# Nanobody substitutions against a carboxymuconolactone decarboxylase family protein

The target is a carboxymuconolactone decarboxylase family protein from an Alphaproteobacteria bacterium.

Target sequence: MNRWLLTKLLEWGKTQIGDVNMDYAYHLRDVAPSRLWRFSMIKVVEGNRKFTPADAYHTAGMAAAMVEDCGPCVQIHVNLALKDGVGADVLRALAARQLDKVPPHVALAFRYGEAVSRGEMADDMRDAIRKLWGEKGLIELAFVIATARFYPGLKRGLGFAHTCERVVVNDRVTPTAKVA

Starting nanobody, numbered sequentially along the chain: QVQLVESGGGSVQAGGSLRLSCAASGNISDFFAMGWFRQGPGKEREGVASILIKVGLTYYTDSVKGRFTISQDNAKNTIYLQMNSLKPEDTAMYFCAGTKDPRVSTRYVSDLDYWGRGTQVTVSS

Modelled complex:
């Protein structure tokens, strides 16, 4: 794969997800460019949001990134949520794990993202999600959680991991809650 | 077209209670969410409480938590807002609203497709 073309792909990606650490992706460009090209297809696998509200959808991914303790990953989910119209107040509350301060469907999505990412029992949460958004909505959330967890795992394997201590929401720095 | 009709508004002294009702002309189980919004003098309409009809989960704005309770009665196709420990700042026109669209957050006026005409609540000091 052409290094110049991959560089353009990465620079375009930065315009979409914001100013987050992408050193591992540039490393892949230099050492294993075919891996970087295949890696770019994860967004295709994730699919588009069609059946769930934006706040629940991005919350599930954000929760997964927080469980994985990946600061840049959490920041990406926050940036994409803002672009999709999710309120900054909701995102700040989620970063602090203040689930009593968010709508109940958002709190449900957060707990679901946490439980799935930890391998915990999620049966009651899946049942509620099915009642709210159907099986297609459940599948949508499951995929965003799975793809959200791909990046931290890869970064840890390559030695590019960064812990999650804070996130920026509309120029306000918010400490992130520690996950046990 | 489902119509929403509020009732139970009125005047009450601070510390008092009121119970608002919102009767739907159709089956409320067809809704994703229903809720209450209020608009005070010279203010924008704001969300007060909402309920996800299919699962019974509730949400309250911070200023009413612990004082207001939203509930549903599917047999009567009605939602309620029990308002306790009322304060003068609760004075507003209260609107019942709902949506059948499961893809919206239900926090914003633009998320709701069905609106009642409102009922006035006045709390005197």
């Amino acid at each position: 794969m052409n290094r110049w073309l991959l560089t353009k792909l990465l620079e375009w990606g930065k315009t979409q997800i914001g100013d987050v650490n992408m050193d591992y992706a540039y490393h892949l460009r230099d050492v294993a460019p075919s891996r970087l090209w295949r890696f770019s297809m994860i967004k295709v696998v994730e699919g588009n949001r069609k059946f769930t509200p934006a706040d629940a959808y991005h919350t599930a991914g954000m929760a997964a990134a927080m469980v994985e303790d990946c600061g840049p990953c959490v920041q990406i989910h926050v940036n994409l949520a803002l672009k999709d119209g999710v309120g900054a107040d909701v995102l700040r509350a989620l970063a602090a794990r203040q689930l009593d301060k968010v709508p109940p469907h958002v709190a449900l999505a957060f707990r679901y993202g946490e439980a799935v990412s930890r391998g915990e029992m999620a049966d009651d949460m899946r049942d509620a999600i099915r009642k709210l958004w159907g099986e297609k909505g459940l599948i949508e959330l499951a995929f965003v959680i799975a793809t959200a967890r791909f990046y931290p795992g890869l970064k840890r394997g390559l030695g590019f991991a960064h812990t999650c201590e804070r996130v920026v929401v509309n120029d306000r720095v918010t400490p992130t809650a520690k996950v046990a | 077209q489902v119509q929403l009709v509020e009732s139970g508004g009125g005047s009450v002294q601070a510390g008092g209670s009121l119970r608002l009702s919102c009767a739907a002309s159709g089956n409320i189980s067809d809704f994703f969410a229903m809720g209450w919004f209020r608009q005070g003098p010279g203010k924008e309409r704001e969300g007060v409480a909402s309920i996800l009809i299919k699962v019974g989960l509730t949400y309250y704005t911070d200023s009413v938590k612990g004082r207001f309770t939203i509930s549903q009665d599917n047999a009567k196709n009605t939602i309620y807002l029990q308002m306790n420990s009322l304060k003068p700042e609760d004075t507003a026109m209260y609107f019942c609203a709902g949506t059948k669209d499961p893809r919206v957050s239900t926090r914003y006026v633009s998320d709701l497709d069905y609106w009642g005409r409102g009922t006035q609540v006045t709390v005197s000091s």

All structures and binding changes described here are computed predictions, not measurements.

Step 1. In the P102→D + S105→R + T106→S variant, predicted recognition of the target is poorer. The substitutions swap a rigid proline for an acid, add a long basic side chain and remove a methyl group, all in the binder's CDR3. Neither the starting design nor the variant is placed reliably on the target, so contacts cannot explain the decline. The starting design remains the baseline.

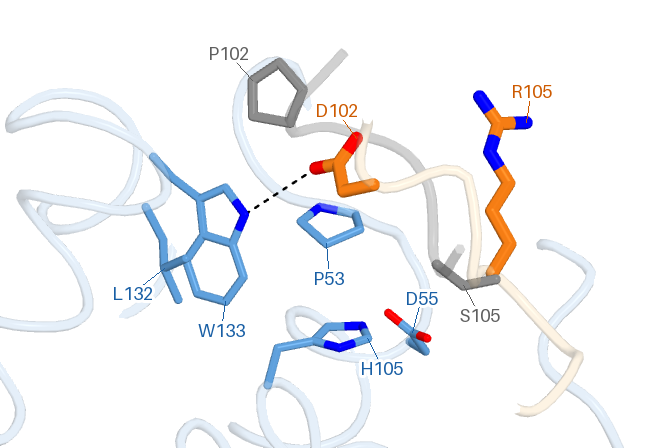
Binder S105→R and P102→D with target P53, D55, H105, L132 and W133, with old side chains in gray, new ones in orange and target residues in blue. Each close-up shows one of several predicted models, with close polar atoms joined by dashes; the discussion ignores those that don't recur across predictions.

Step 2. If the binder takes on F32→L in CDR1, its engagement with the target will likely be impaired. Leucine keeps the position hydrophobic but gives up the broad, flat ring. That surface may matter, although neither design has a dependable pose in which to check. F32 stays.

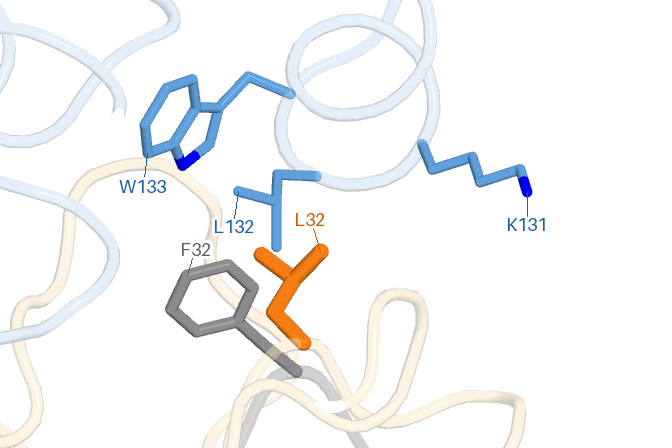
Binder F32→L with target K131, L132 and W133.

Step 3. With V55→Q in CDR2, binding to the target drops, per the model. A compact nonpolar side chain becomes a longer, polar one, which generally costs more to bury. The placement is uncertain before and after, so this is only a possible reason. V55 is retained.

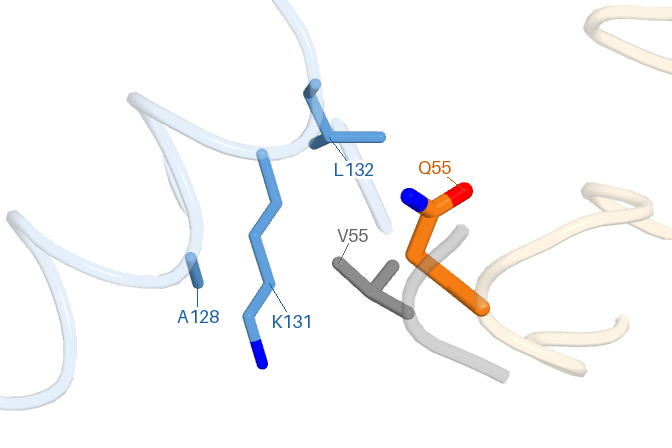
Binder V55→Q with target A128, K131 and L132.

Step 4. Compared with the baseline, T106→I in CDR3 is predicted to be about equivalent. Isoleucine keeps threonine's branched shape and replaces its hydroxyl with hydrocarbon. The baseline has no reliable pose, and in the variant I106 makes no consistent contact with the target, so the added nonpolar surface seems to go unused. The substitution is not adopted.

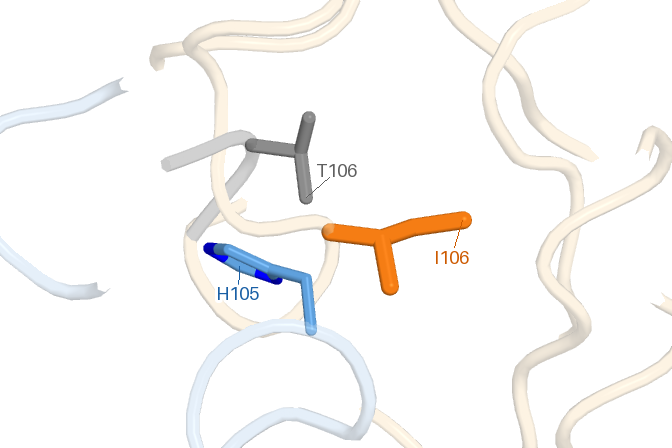
Binder T106→I with target H105.

Step 5. In this model, K54→F appears to leave the binder worse at binding the target. A flexible, positively charged CDR2 side chain gives way to a bulky aromatic one. Neither version docks convincingly, so the contacts offer no explanation, and K54 stays.

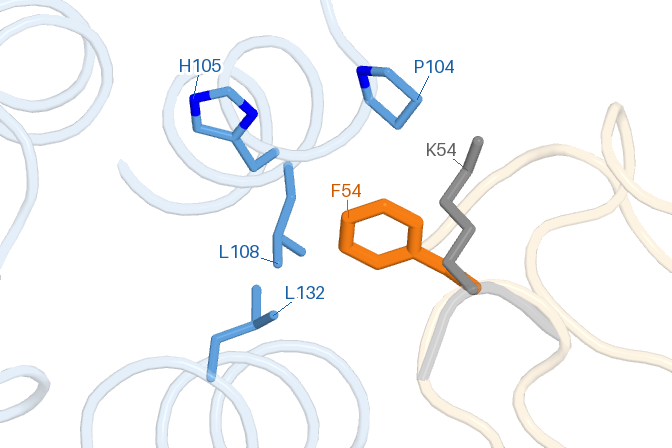
Binder K54→F with target P104, H105, L108 and L132, the old binder laid onto the new pose.

Step 6. Carrying F32→Y + T106→S + Y108→F, the binder is expected to bind the target less readily. The CDR1 ring gains a hydroxyl, while CDR3 loses a methyl at one position and a hydroxyl at another. Each change is conservative, but without a trustworthy pose on either side the loss cannot be traced to any of them. The baseline is unchanged.

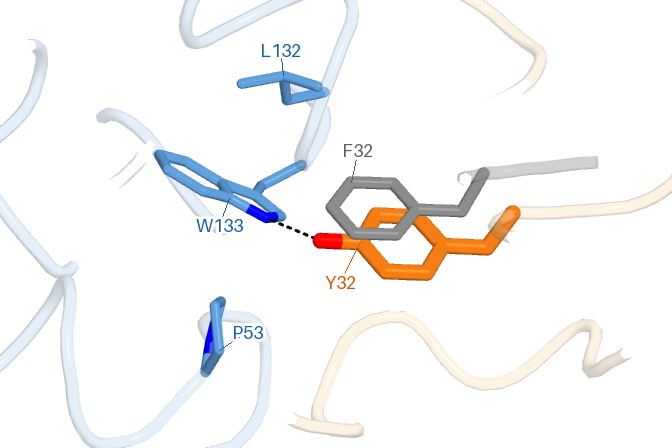
Binder F32→Y with target P53, L132 and W133.

Step 7. In the R103→L variant, predicted recognition of the target is better. Where the baseline has no reliable placement, the new CDR3 leucine rests against F51 and T52 in a target loop. A plausible reading is that leucine fits the nonpolar surface there, while arginine brings positive charge to a stretch that already carries the target's R49 and K50. This variant becomes the baseline.

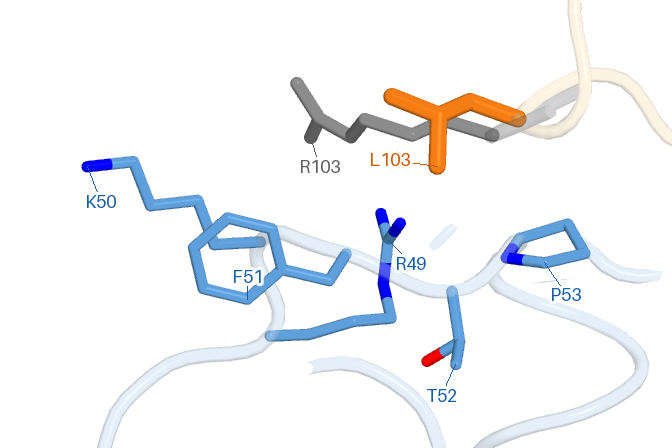
Binder R103→L with target R49, K50, F51, T52 and P53.

Step 8. If the binder takes on L52→F in CDR2, its engagement with the target will likely be severely impaired. In the baseline, L52 nestles against the target's helical residues P104, H105 and L132. With phenylalanine, the model no longer finds a dependable pose. Both side chains are hydrophobic, so size and shape are the likely issue, with the ring fitting poorly where leucine sits well. L52 stays.

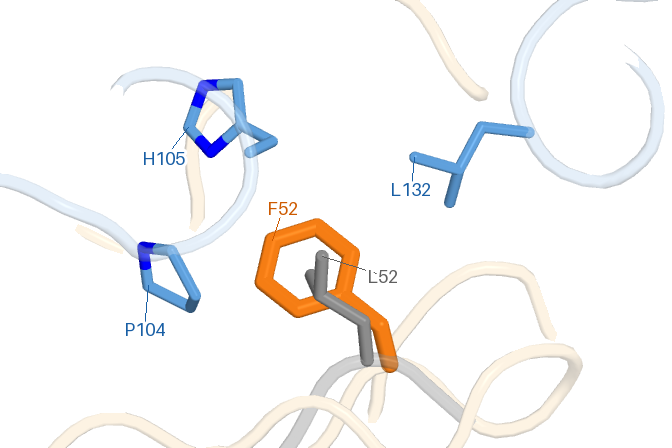
Binder L52→F with target P104, H105 and L132.

Step 9. With R107→V in CDR3, binding to the target holds roughly steady, per the model. The binder's R107 forms a salt bridge with target D89 and lies against target V90 and P103. Valine keeps only the P103 contact. The salt bridge therefore seems to add little net benefit, as is common for charge pairs that compete with water. With no gain, the baseline keeps R107.

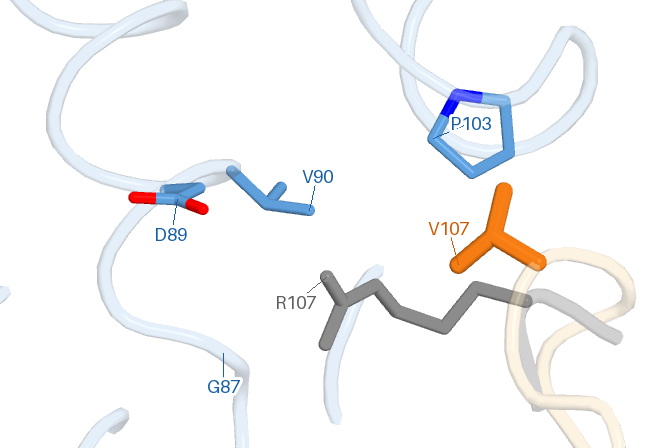
Binder R107→V with target G87, D89, V90 and P103.

Step 10. Set against the baseline, L57→T in CDR2 is predicted to bind far worse. The binder's L57 meets L108 on a target helix in a leucine-to-leucine contact, and with threonine the complex has no reliable arrangement. The shorter, partly polar side chain probably cannot cover that hydrophobic spot. L57 is retained.

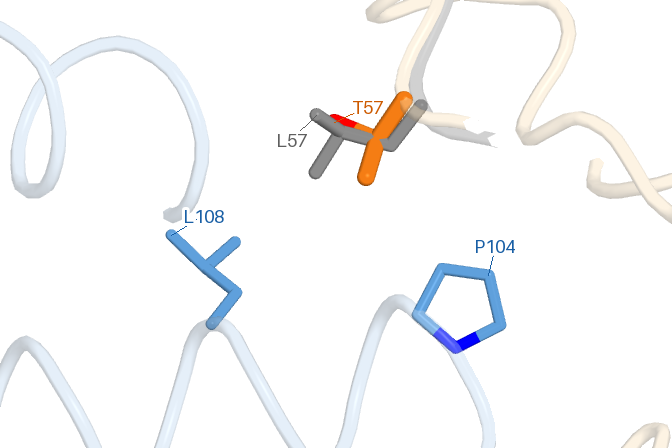
Binder L57→T with target P104 and L108.

Step 11. In this model, S29→R + K100→Q + L103→R appears to leave the binder worse at binding the target. Binder positions 29 in CDR1 and 100 in CDR3 have no lasting target contact before or after. At position 103, leucine's packing on target F51 and T52 gives way to an arginine that lies along K50 and F51 and hydrogen-bonds to the K50 backbone, but sits near the like-charged R49. Elsewhere, binder Y59 gains contact with target P103, and binder D62 loses its salt bridge to target K101. Repulsion at position 103 would agree with step 7, though the other substitutions may contribute. None is kept.

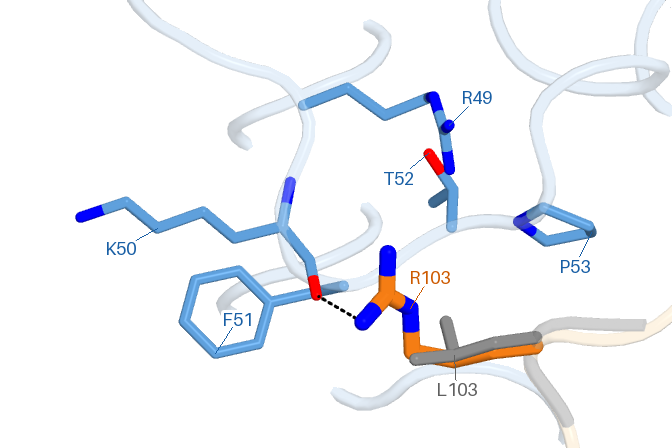
Binder L103→R with target R49, K50, F51, T52 and P53.

Step 12. Carrying L52→A + L57→I + Y108→K, the binder is expected to bind the target much less readily. In the baseline, L52 contacts target P104, H105 and L132, L57 contacts target L108, and Y108 in CDR3 only grazes target G87. The variant cannot be placed with confidence. Alanine removes most of one packing side chain and isoleucine reshapes another, so the CDR2 changes are the likelier causes, but their effects cannot be separated from the lysine's. The baseline stands.

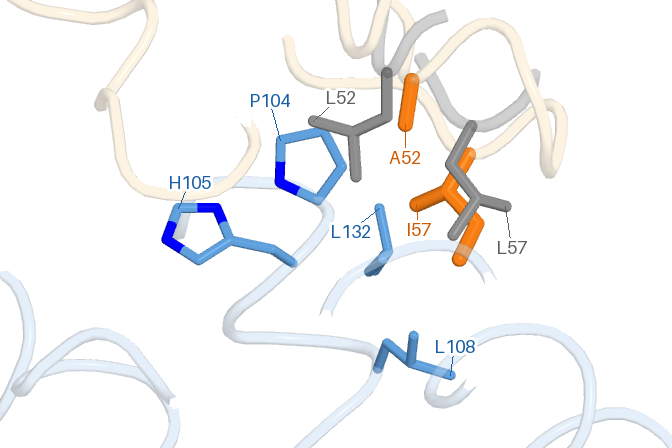
Binder L57→I and L52→A with target P104, H105, L108 and L132.

Step 13. In the G56→D + V104→S + D113→A variant, predicted recognition of the target is better. Binder positions 56 in CDR2 and 113 in CDR3 make no consistent target contact in either form, and S104 brushes target P53 and H105 just as V104 does. The contacts do not account for the gain. An effect on loop shape is possible, but no single substitution can be credited, and all three pass into the baseline.

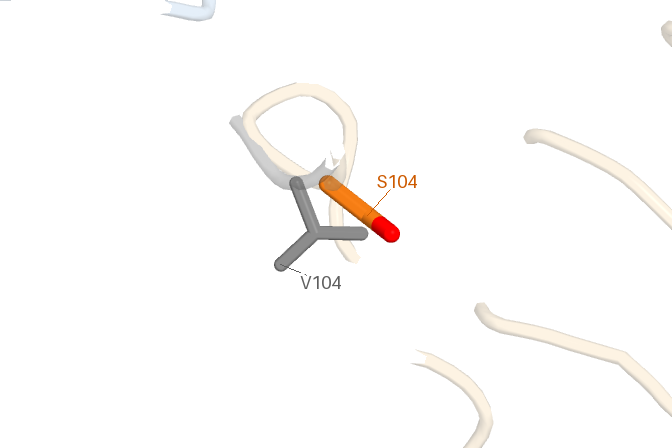
Binder V104→S, with no target residue close enough to be drawn.

Step 14. If the binder takes on S105→G in CDR3, its engagement with the target will likely be impaired. The serine lightly touches target D55, P103 and H105, whereas glycine keeps no regular contact. Losing those light contacts may matter, and glycine may also loosen the loop, making it costlier to hold in a bound shape. S105 stays.

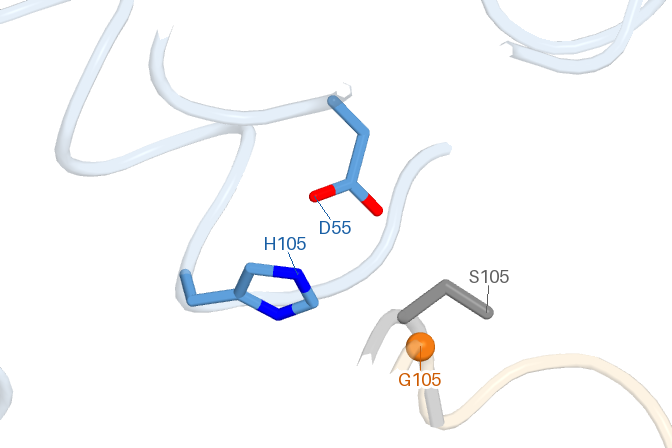
Binder S105→G with target D55 and H105.

Step 15. With L103→R + S104→V + V109→E, all in CDR3, binding to the target drops sharply, per the model. In the baseline, L103 lies against target F51, T52 and P53, S104 skims target P53 and H105, and V109 has no stable contact. The variant has no dependable pose. Arginine at 103 again accompanies a loss, but the restored valine and the new acid could share the blame. All three are dropped.

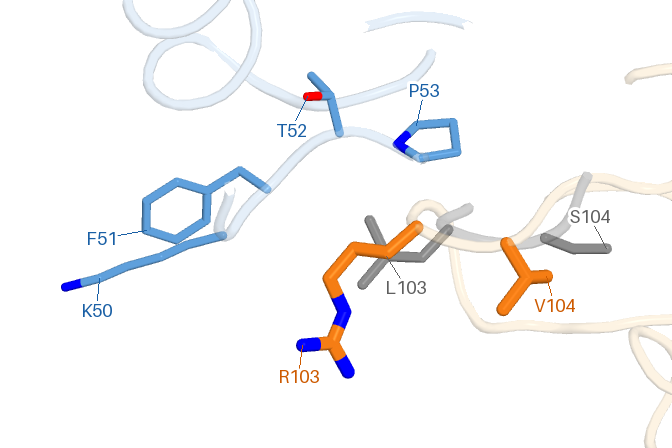
Binder L103→R and S104→V with target K50, F51, T52 and P53.

Step 16. Relative to the baseline, I53→P in CDR2 is predicted to bind far better. Neither isoleucine nor proline holds a contact with the target. The difference appears nearby, where binder L57 regains its packing against target L108, a contact that is not steady in the baseline from step 13. Proline restricts the backbone, so it may hold CDR2 in a shape that presents its hydrophobic side chains well. This variant becomes the baseline.

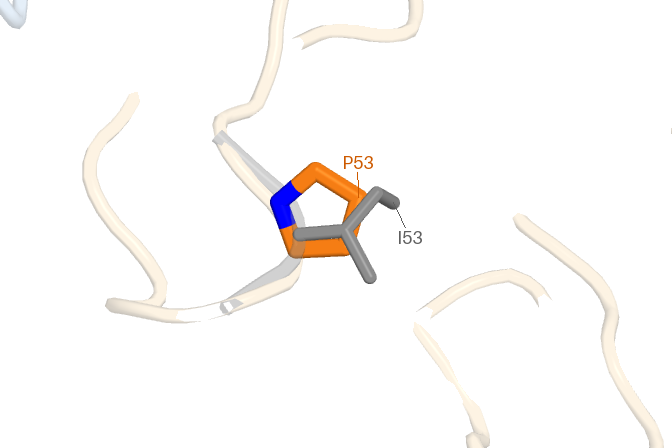
Binder I53→P, with no target residue close enough to be drawn.

Step 17. In this model, F32→I + L103→I + S105→T appears to leave the binder far worse at binding the target. F32 in CDR1 spans target H105, L132 and W133, while I32 reaches only L132. In CDR3, L103's packing on target F51, T52 and P53 dwindles to glancing contacts between I103 and target R49, K50, T52 and P53. T105 touches the target only lightly, as S105 does. The thinner packing at 32 and 103 suggests that hydrophobicity alone is not enough, though neither change is isolated here. The baseline is kept.

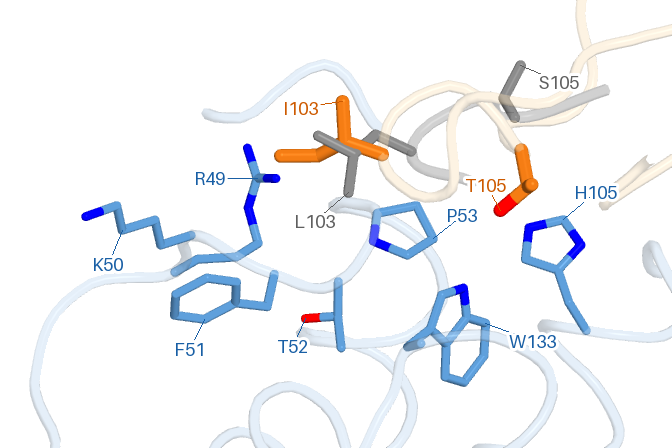
Binder L103→I and S105→T with target R49, K50, F51, T52, P53, H105 and W133.

The best design overall is the baseline from step 16, which carries I53→P + G56→D + R103→L + V104→S + D113→A. It is predicted to bind far better than the starting nanobody, and its interface is modelled with confidence.

Final sequence: QVQLVESGGGSVQAGGSLRLSCAASGNISDFFAMGWFRQGPGKEREGVASILPKVDLTYYTDSVKGRFTISQDNAKNTIYLQMNSLKPEDTAMYFCAGTKDPLSSTRYVSDLAYWGRGTQVTVSS

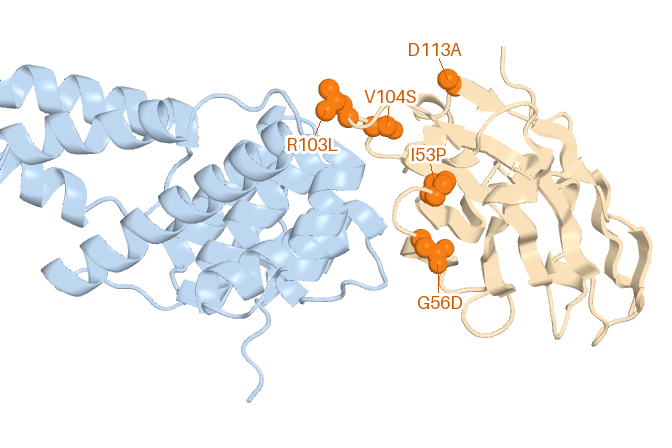
The whole final complex, with the target in pale blue, the binder in pale orange and side chains that differ from the start as orange spheres.

The predictions favor a binder that covers the target's helical patch of P104, H105, L108, L132 and W133 with well-fitted nonpolar side chains. Binder L52 packs against P104, H105 and L132, and L57 against L108, with leucine preferred at both. Binder F32 lays its ring on H105, L132 and W133. Alongside, binder V55 contacts target A128, K131 and L132, and binder K54 lies against K131. Replacing F32, K54 or V55 alone is unfavorable, though those comparisons come from the uncertainly placed starting design.

At the target's F51–P53 loop, the predictions favor leucine at binder position 103. They also favor proline at binder position 53, apparently to support CDR2, and serine over glycine at 105. Binder D56, S104 and A113 help as a set, for reasons the contacts leave open.

Other contacts complete the modelled interface. Binder Y59 packs on target D100, K101, V102 and P104, and binder P102 makes a backbone hydrogen bond to target W133. Framework residues D62 and K65 form salt bridges with target K101 and D100 respectively, although D62 also lies near the like-charged D100. None of these binder positions is tested alone, and the one salt bridge that is, from binder R107 to target D89, appears dispensable.

The predictions argue against a bulky ring at binder position 52, a short polar side chain at 57, a smaller aliphatic one at 32, and arginine at 103 near the target's R49.